The binder covered a patch of short helices, their adjoining loops and a strand near the C-terminus of an antibiotic biosynthesis monooxygenase from Pseudonocardia. All structures and outcomes here were predicted by computation, and none was measured.

Target sequence: MTVIVITTLHGVTADGLREANRTQDATMQRIVEDARSKGCRHHVFAEAEDGSVVVFDEWTSREDFESFFGGQREIPDVMRAAGASATPTAASYTIIETTDSY

Starting antibody Fv: VH: EVQLVESGGGVVQPGRSLRLSCAASGFTFSSYAMHWVRQAPGKGPEWVAVIFSNGSDKHSADSVKGRFTISRDNSFNTLYLQMNSLGPEDTAVYYCARLPWVPIPGYNPKSYYFWGQGTLVTVSS VL: QSVLTQPPSVSGAPGQRVTISCTGSSSNILELNLVHWYQQLPGRAPKLLIFDTKPADSGVPDRFSGSKSGTSASLAITGLQTEDEAYYYCQSSEFYQYSFVFGGGTKVTVL

Here is the predicted structure of the unmutated complex.
Amino acid sequence: MTVIVITTLHGVTADGLREANRTQDATMQRIVEDARSKGCRHHVFAEAEDGSVVVFDEWTSREDFESFFGGQREIPDVMRAAGASATPTAASYTIIETTDSY
Amino acid sequence: EVQLVESGGGVVQPGRSLRLSCAASGFTFSSYAMHWVRQAPGKGPEWVAVIFSNGSDKHSADSVKGRFTISRDNSFNTLYLQMNSLGPEDTAVYYCARLPWVPIPGYNPKSYYFWGQGTLVTVSS
Amino acid sequence: QSVLTQPPSVSGAPGQRVTISCTGSSSNILELNLVHWYQQLPGRAPKLLIFDTKPADSGVPDRFSGSKSGTSASLAITGLQTEDEAYYYCQSSEFYQYSFVFGGGTKVTVL
Repeated sequence: MTVIVITTLHGVTADGLREANRTQDATMQRIVEDARSKGCRHHVFAEAEDGSVVVFDEWTSREDFESFFGGQREIPDVMRAAGASATPTAASYTIIETTDSY
Repeated sequence: EVQLVESGGGVVQPGRSLRLSCAASGFTFSSYAMHWVRQAPGKGPEWVAVIFSNGSDKHSADSVKGRFTISRDNSFNTLYLQMNSLGPEDTAVYYCARLPWVPIPGYNPKSYYFWGQGTLVTVSS
Repeated sequence: QSVLTQPPSVSGAPGQRVTISCTGSSSNILELNLVHWYQQLPGRAPKLLIFDTKPADSGVPDRFSGSKSGTSASLAITGLQTEDEAYYYCQSSEFYQYSFVFGGGTKVTVL
């Protein structure tokens, strides 16, 4: 079942993430290419009104996200470079197929 | 169903080597980081090593660094622990495991977190 | 270096509440990490009981609960039952350091 996964990056700010992107670009590209090959269909960072940063992902299944994230060695390094202060937390939502989906 | 079956334990003399194996089934082994955890008699568990899905990224506890080598063969769904220069402090039950590495709420942790039944390694003269 | 300290034993009569502490050696270390709890019956491998502060699955009895704050985490067992007699271990997952630390364990004895 296709899922949306929202991951909260505790301690990360938008500026911290932009800085990590500048310094870790090659690593971030390797991570996203690996994710795409393993079932990630969409990936974006976003900032909430309170300044917290999240990752919005679409994955082919909850299991595909879980195995990718748990097997990927470089993700913690990028998050640390972005200023992460605590273990990230994630929530997953099973997509409800409706005729108005796009 | 997930199964992790350890083998290769036994009694060995100090200074000798031993290789443990763990046969995995019921999941896509090549997609998961895998761990060895040991538990000495009457003591709590001790994490030993992790190997990531690519088979080349790995970390070991300081207590075994330089002596123990974790490896995997993704084509045979098998995890290994090569243990060299064994001492009495290495006597323990050794478990093959998938450990809680990733903070993924809203899933069934039992699909992620499995321990085998263990294999006993005894180092004595 | 992270070290998790647990009392070696706690005891209670059936129906009582017991708590097991898990204390980290570094300031705020447990607040920043996931802290899990395992139950281990004699001759068995440890079984995941509490994932961070929540039951690991719907099969975990309601009498088990976890909490954490700063350098400390706690497992509470309310309405203690004879089958709760076991060893209990806390475990911290150090996401950014690629390390896993277990407490020394606490034996729960039902009187």

Binder residues carry HC (heavy chain) or LC (light chain), and unmarked residues are the target's. Numbering runs sequentially along each chain rather than following an antibody scheme.

## Round 1: HC 33 and 102

With HC A33Y + V102L, the binder was predicted to bind less tightly than the starting design. HC Ala33 had grazed Gly70 and Gly71, and HC Val102 had rested against Phe69. The variant had no reliable pose. A tyrosine may have been too bulky so near the target's backbone, but neither change was tested alone.

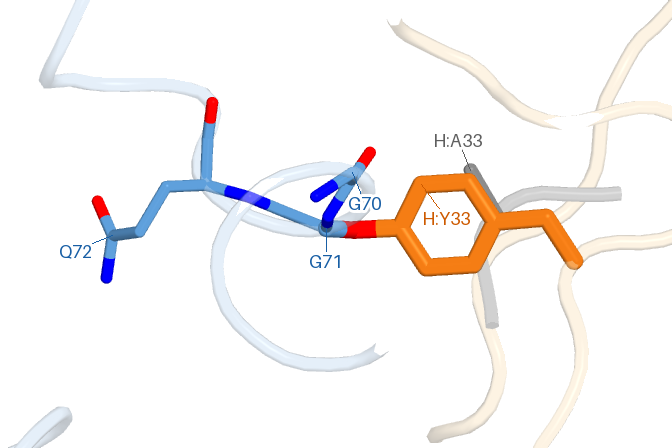
HC A33Y near Gly70, Gly71 and Gln72, with the old side chain gray, the new one orange and target residues blue. These views use one predicted model apiece and draw its polar contacts as dashes; a bond that most other predictions lack is treated as absent in the text.

## Round 2: HC 102 and 112, LC 32 and 33

For HC V102I + Y112R with LC L32K + N33E, the modeled interface bound better. HC Ile102 kept the Phe69 contact and reached Pro88. HC Arg112 formed a salt bridge with Glu66, where tyrosine had hydrogen-bonded to the backbone. LC Lys32 lost leucine's backbone bond to Thr87, but LC Glu33 lay against Ala86 and Thr87 and hydrogen-bonded to the latter, whereas asparagine had made no steady contact. All four changes were carried forward, with the credit unresolved.

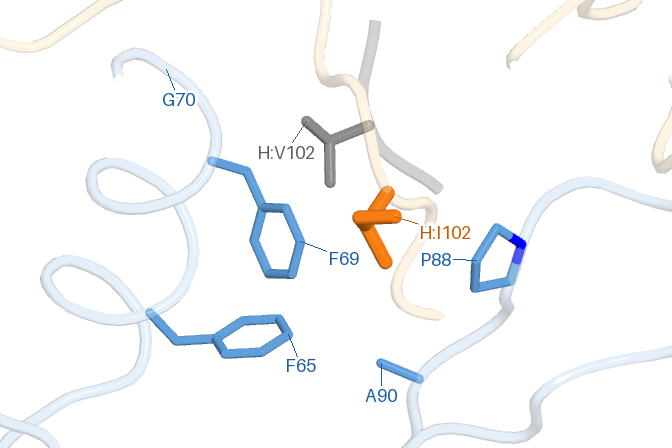
HC V102I near Phe65, Phe69, Pro88 and Ala90.

## Round 3: HC 104

When HC I104M went in, predicted affinity fell. Methionine kept isoleucine's contacts with Phe65 and Ala90 and added Ser92, while LC Glu33 stopped packing against Thr87. The contacts gave no clear explanation, though a flexible methionine may cost more to hold in place than a branched isoleucine.

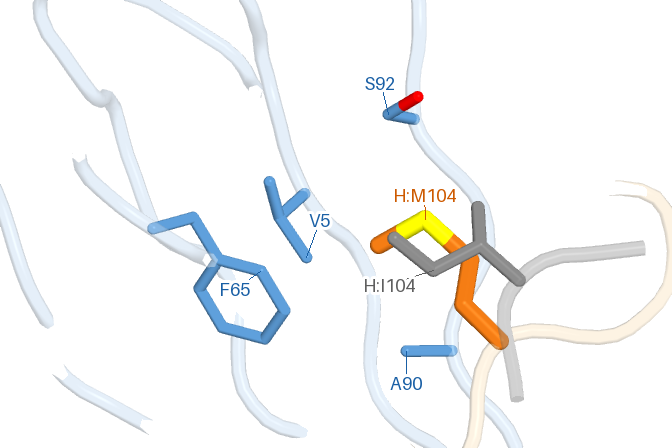
HC I104M near Val5, Phe65, Ala90 and Ser92.

## Round 4: LC 33

The modeled complex suggested that LC E33S loosened binding relative to the best design so far. Glutamate had touched Ala86 and bonded to both the backbone and side chain of Thr87. Serine made no lasting contact, probably because it was too short to reach that loop.

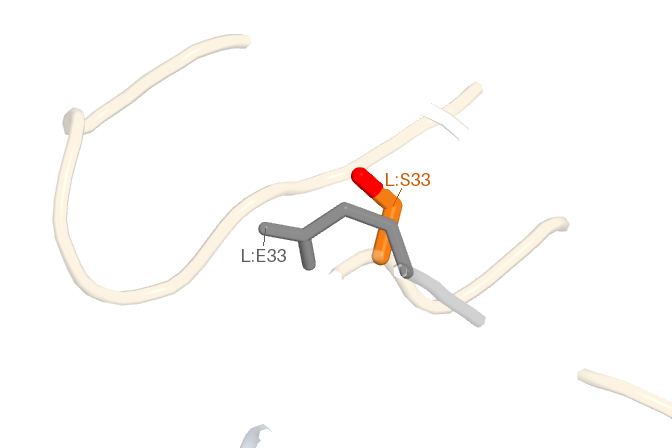
LC E33S, with the old binder laid onto the new pose and no target residue close enough to draw.

## Round 5: HC 112

HC R112L made the binder much worse in the prediction. Arginine had lain along Glu66 and paired with its charge, which leucine cannot do. No trustworthy pose emerged, consistent with this acidic spot needing a polar partner.

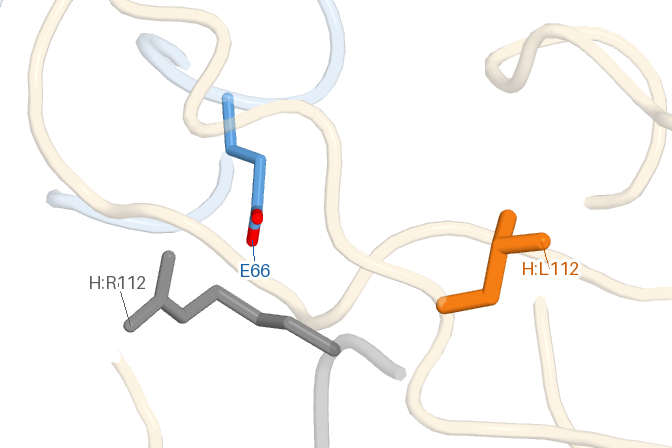
HC R112L near Glu66, with the variant laid onto the earlier design's pose.

## Round 6: LC 98

With LC Y98E, the binder was predicted to bind far less tightly. Tyrosine in this CDR-L3 position had covered Pro76 and hydrogen-bonded to Asp77. The variant could not be placed confidently. Glutamate removed the ring and would have put a negative charge near Asp77, and either could have hurt.

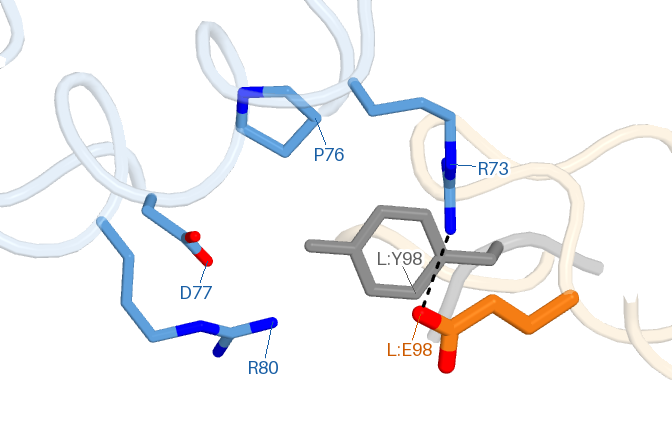
LC Y98E near Arg73, Pro76, Asp77 and Arg80.

## Round 7: HC 105 and LC 96

For HC P105L + LC Y96F, the modeled interface bound far better. HC Pro105 had only brushed Ala90, whereas leucine touched Ala91 and made backbone hydrogen bonds with Ala90 and Ser92. Proline lacks a backbone NH, so replacing it plausibly let CDR-H3 pair with the target's strand.

LC Phe96 lost tyrosine's bond to the Ala86 backbone but kept its contacts with Pro76, Met79, Arg80, Ala84 and Ala86. Elsewhere, HC Arg98 gained a salt bridge to Glu66, and HC Trp101 bonded to the Gly70 backbone. The strand pairing looked the likelier cause, though it was never isolated. Both changes were kept.

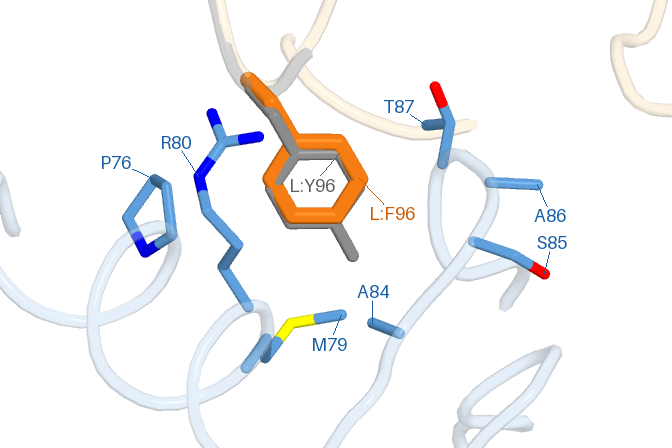
LC Y96F near Pro76, Met79, Arg80, Ala84 and Ala86.

## Round 8: LC 98

When LC Y98H went in, predicted affinity rose, and the change was kept. Histidine preserved the Pro76 contact and Asp77 hydrogen bond, and also touched and hydrogen-bonded to Arg73. Its compact ring can both donate and accept hydrogen bonds, which may suit a spot between opposite charges. HC Ser53 gained a backbone bond with Gly71, although the salt bridges from HC Asp57 to Arg73 and HC Arg98 to Glu66 disappeared.

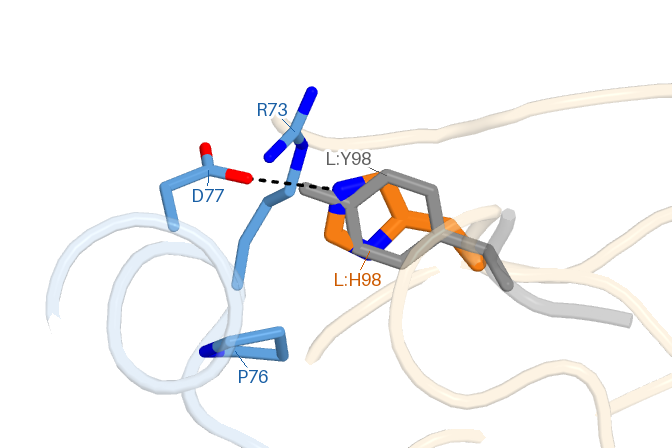
LC Y98H near Arg73, Pro76 and Asp77.

## Round 9: HC 33

The model suggested that HC A33Q greatly loosened binding. Unlike alanine, glutamine hydrogen-bonded to the Gly70 backbone. However, HC Trp101 lost its own bond there, HC Phe52 left Gly71, and HC Ser53 lost its backbone pairing with Gly71. New contacts with Glu66 and Phe69 did not compensate. The longer side chain probably disturbed a close fit around the glycines.

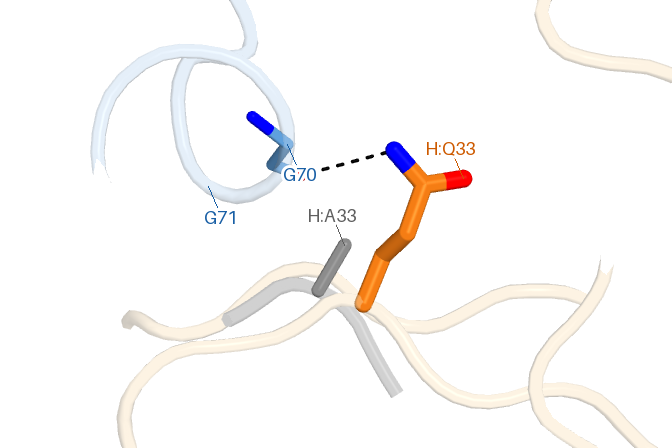
HC A33Q near Gly70 and Gly71.

## Round 10: LC 98

LC H98W made the binder worse in the prediction. Tryptophan still lay against Arg73 and Pro76, but it bonded to the Arg73 backbone and lost Asp77. A larger ring apparently could not replace histidine's bridge between the charged residues.

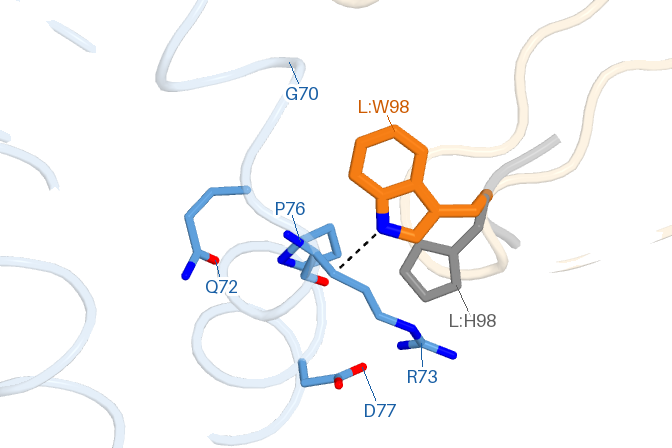
LC H98W near Arg73, Pro76 and Asp77.

## Round 11: HC 98

With HC R98S, the binder was predicted to bind far less tightly. Arginine had only skimmed Glu66, and serine made no steady contact. Further along CDR-H3, HC Leu105 and HC Gly106 lost their hydrogen bonds to Ser92. The arginine may have supported the loop's shape from its base, or supplied useful positive charge near Glu66.

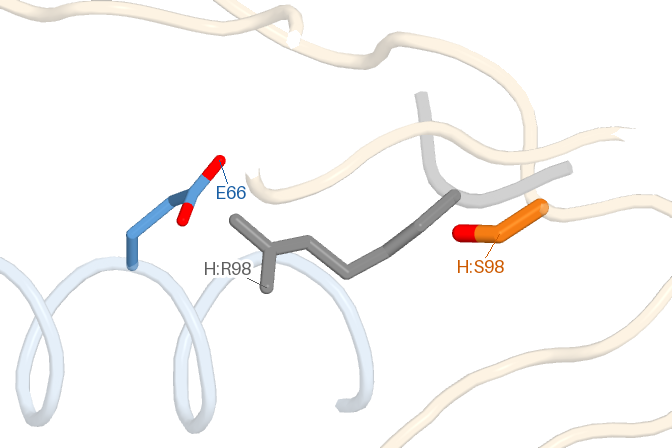
HC R98S near Glu66.

## Round 12: HC 53, 57 and 102, LC 95

For HC S53Q + D57Q + I102L with LC F95T, the modeled interface bound worse. HC Gln53 lost serine's hydrogen bonds to Gly71, and HC Gln57 lost aspartate's contact with Arg73. HC Leu102 traded Thr87 for Phe65 and Ala90. LC Thr95 hydrogen-bonded to Thr87 but gave up phenylalanine's contacts with Phe69, Met79 and Pro88. Losing that hydrophobic cover may have mattered, but no single change could be blamed.

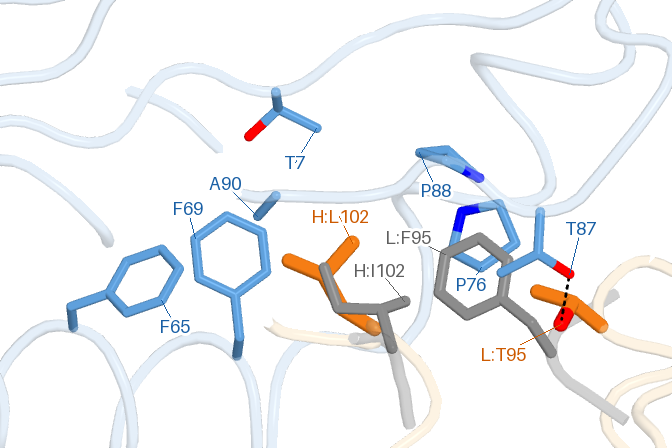
HC I102L and LC F95T near Phe65, Phe69, Pro76, Thr87, Pro88 and Ala90.

## Round 13: HC 112, LC 33, 96 and 98

When HC R112F went in with LC E33N + F96S + H98G, predicted affinity fell sharply. These replaced the partners of Glu66 and Thr87, plus the rings that lay against Arg80 and bridged Arg73 and Asp77. No dependable pose remained, so the individual costs were unknown.

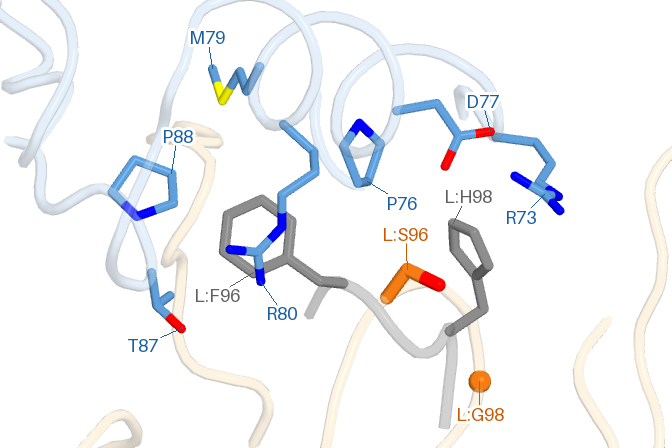
LC F96S + H98G near Arg73, Pro76, Asp77 and Arg80, with the variant laid onto the earlier design's pose.

## Round 14: LC 95 and 96

The model suggested that LC F95R + F96E greatly loosened binding. Together the phenylalanines had covered a largely nonpolar surface including Phe69, Pro76, Met79, Ala84, Ala86 and Pro88. The variant's pose was uncertain. Burying charges there would probably have been costly, even with Arg80 nearby.

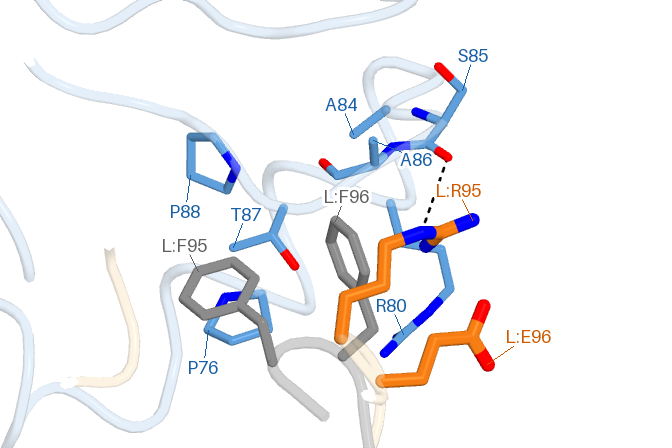
LC F95R + F96E near Pro76, Arg80, Ala84, Ala86 and Pro88.

## Round 15: HC 32, 33, 53 and 101

HC Y32I + A33G + S53L + W101S made the binder much worse in the prediction. HC Ile32 only grazed Ser67, where tyrosine had sat firmly, and HC Leu53 lost the bonds to Gly71. HC Gly33 and HC Ser101 made no stable contacts, so tryptophan's hold on Gly70 was gone. Together these changes seemed to strip the cover from the Ser67 to Gly71 stretch.

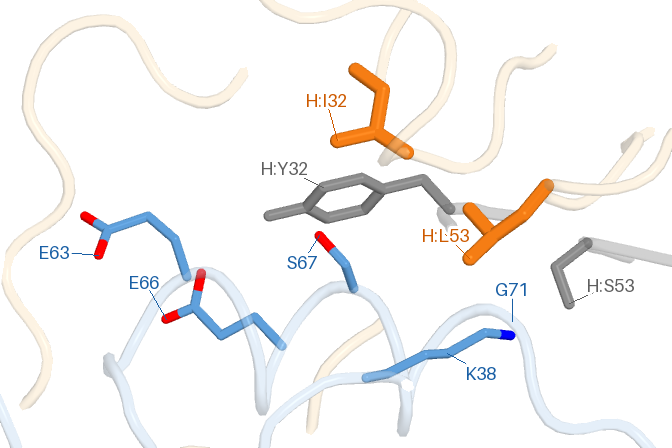
HC S53L + Y32I near Lys38, Glu66, Ser67 and Gly71.

## What the predictions favor

The best design overall came from round 8 and carried HC V102I + P105L + Y112R with LC L32K + N33E + Y96F + Y98H. It had a confidently modeled interface and was predicted to bind far better than the start.

Final sequence: VH: EVQLVESGGGVVQPGRSLRLSCAASGFTFSSYAMHWVRQAPGKGPEWVAVIFSNGSDKHSADSVKGRFTISRDNSFNTLYLQMNSLGPEDTAVYYCARLPWIPILGYNPKSRYFWGQGTLVTVSS VL: QSVLTQPPSVSGAPGQRVTISCTGSSSNILEKELVHWYQQLPGRAPKLLIFDTKPADSGVPDRFSGSKSGTSASLAITGLQTEDEAYYYCQSSEFFQHSFVFGGGTKVTVL

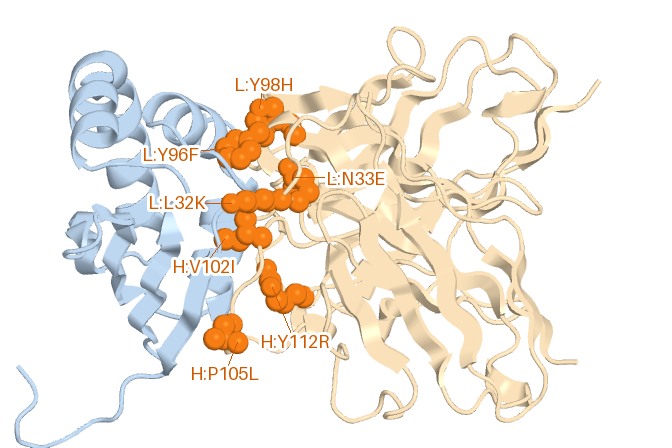
The whole final complex, with the target pale blue, the binder pale orange and side chains that differ from the start as orange spheres.

The predictions favored a CDR-H3 backbone free to pair with Ala90 and Ser92, with leucine rather than proline at HC 105 and isoleucines at HC 102 and 104 against Phe69 and Phe65. They favored arginine at HC 112 and HC 98 near Glu66. Around Gly70 and Gly71, the preferred set was small HC Ala33 and HC Ser53 alongside HC Trp101.

On the light chain, they favored aromatic rings at LC 95 and 96 over the nonpolar patch, glutamate at LC 33 to reach Thr87, and histidine at LC 98 between Arg73 and Asp77. They argued against larger side chains at HC 33, leucine at HC 112, serine at HC 98 or LC 33, a charged pair at LC 95 and 96, and glutamate or tryptophan at LC 98.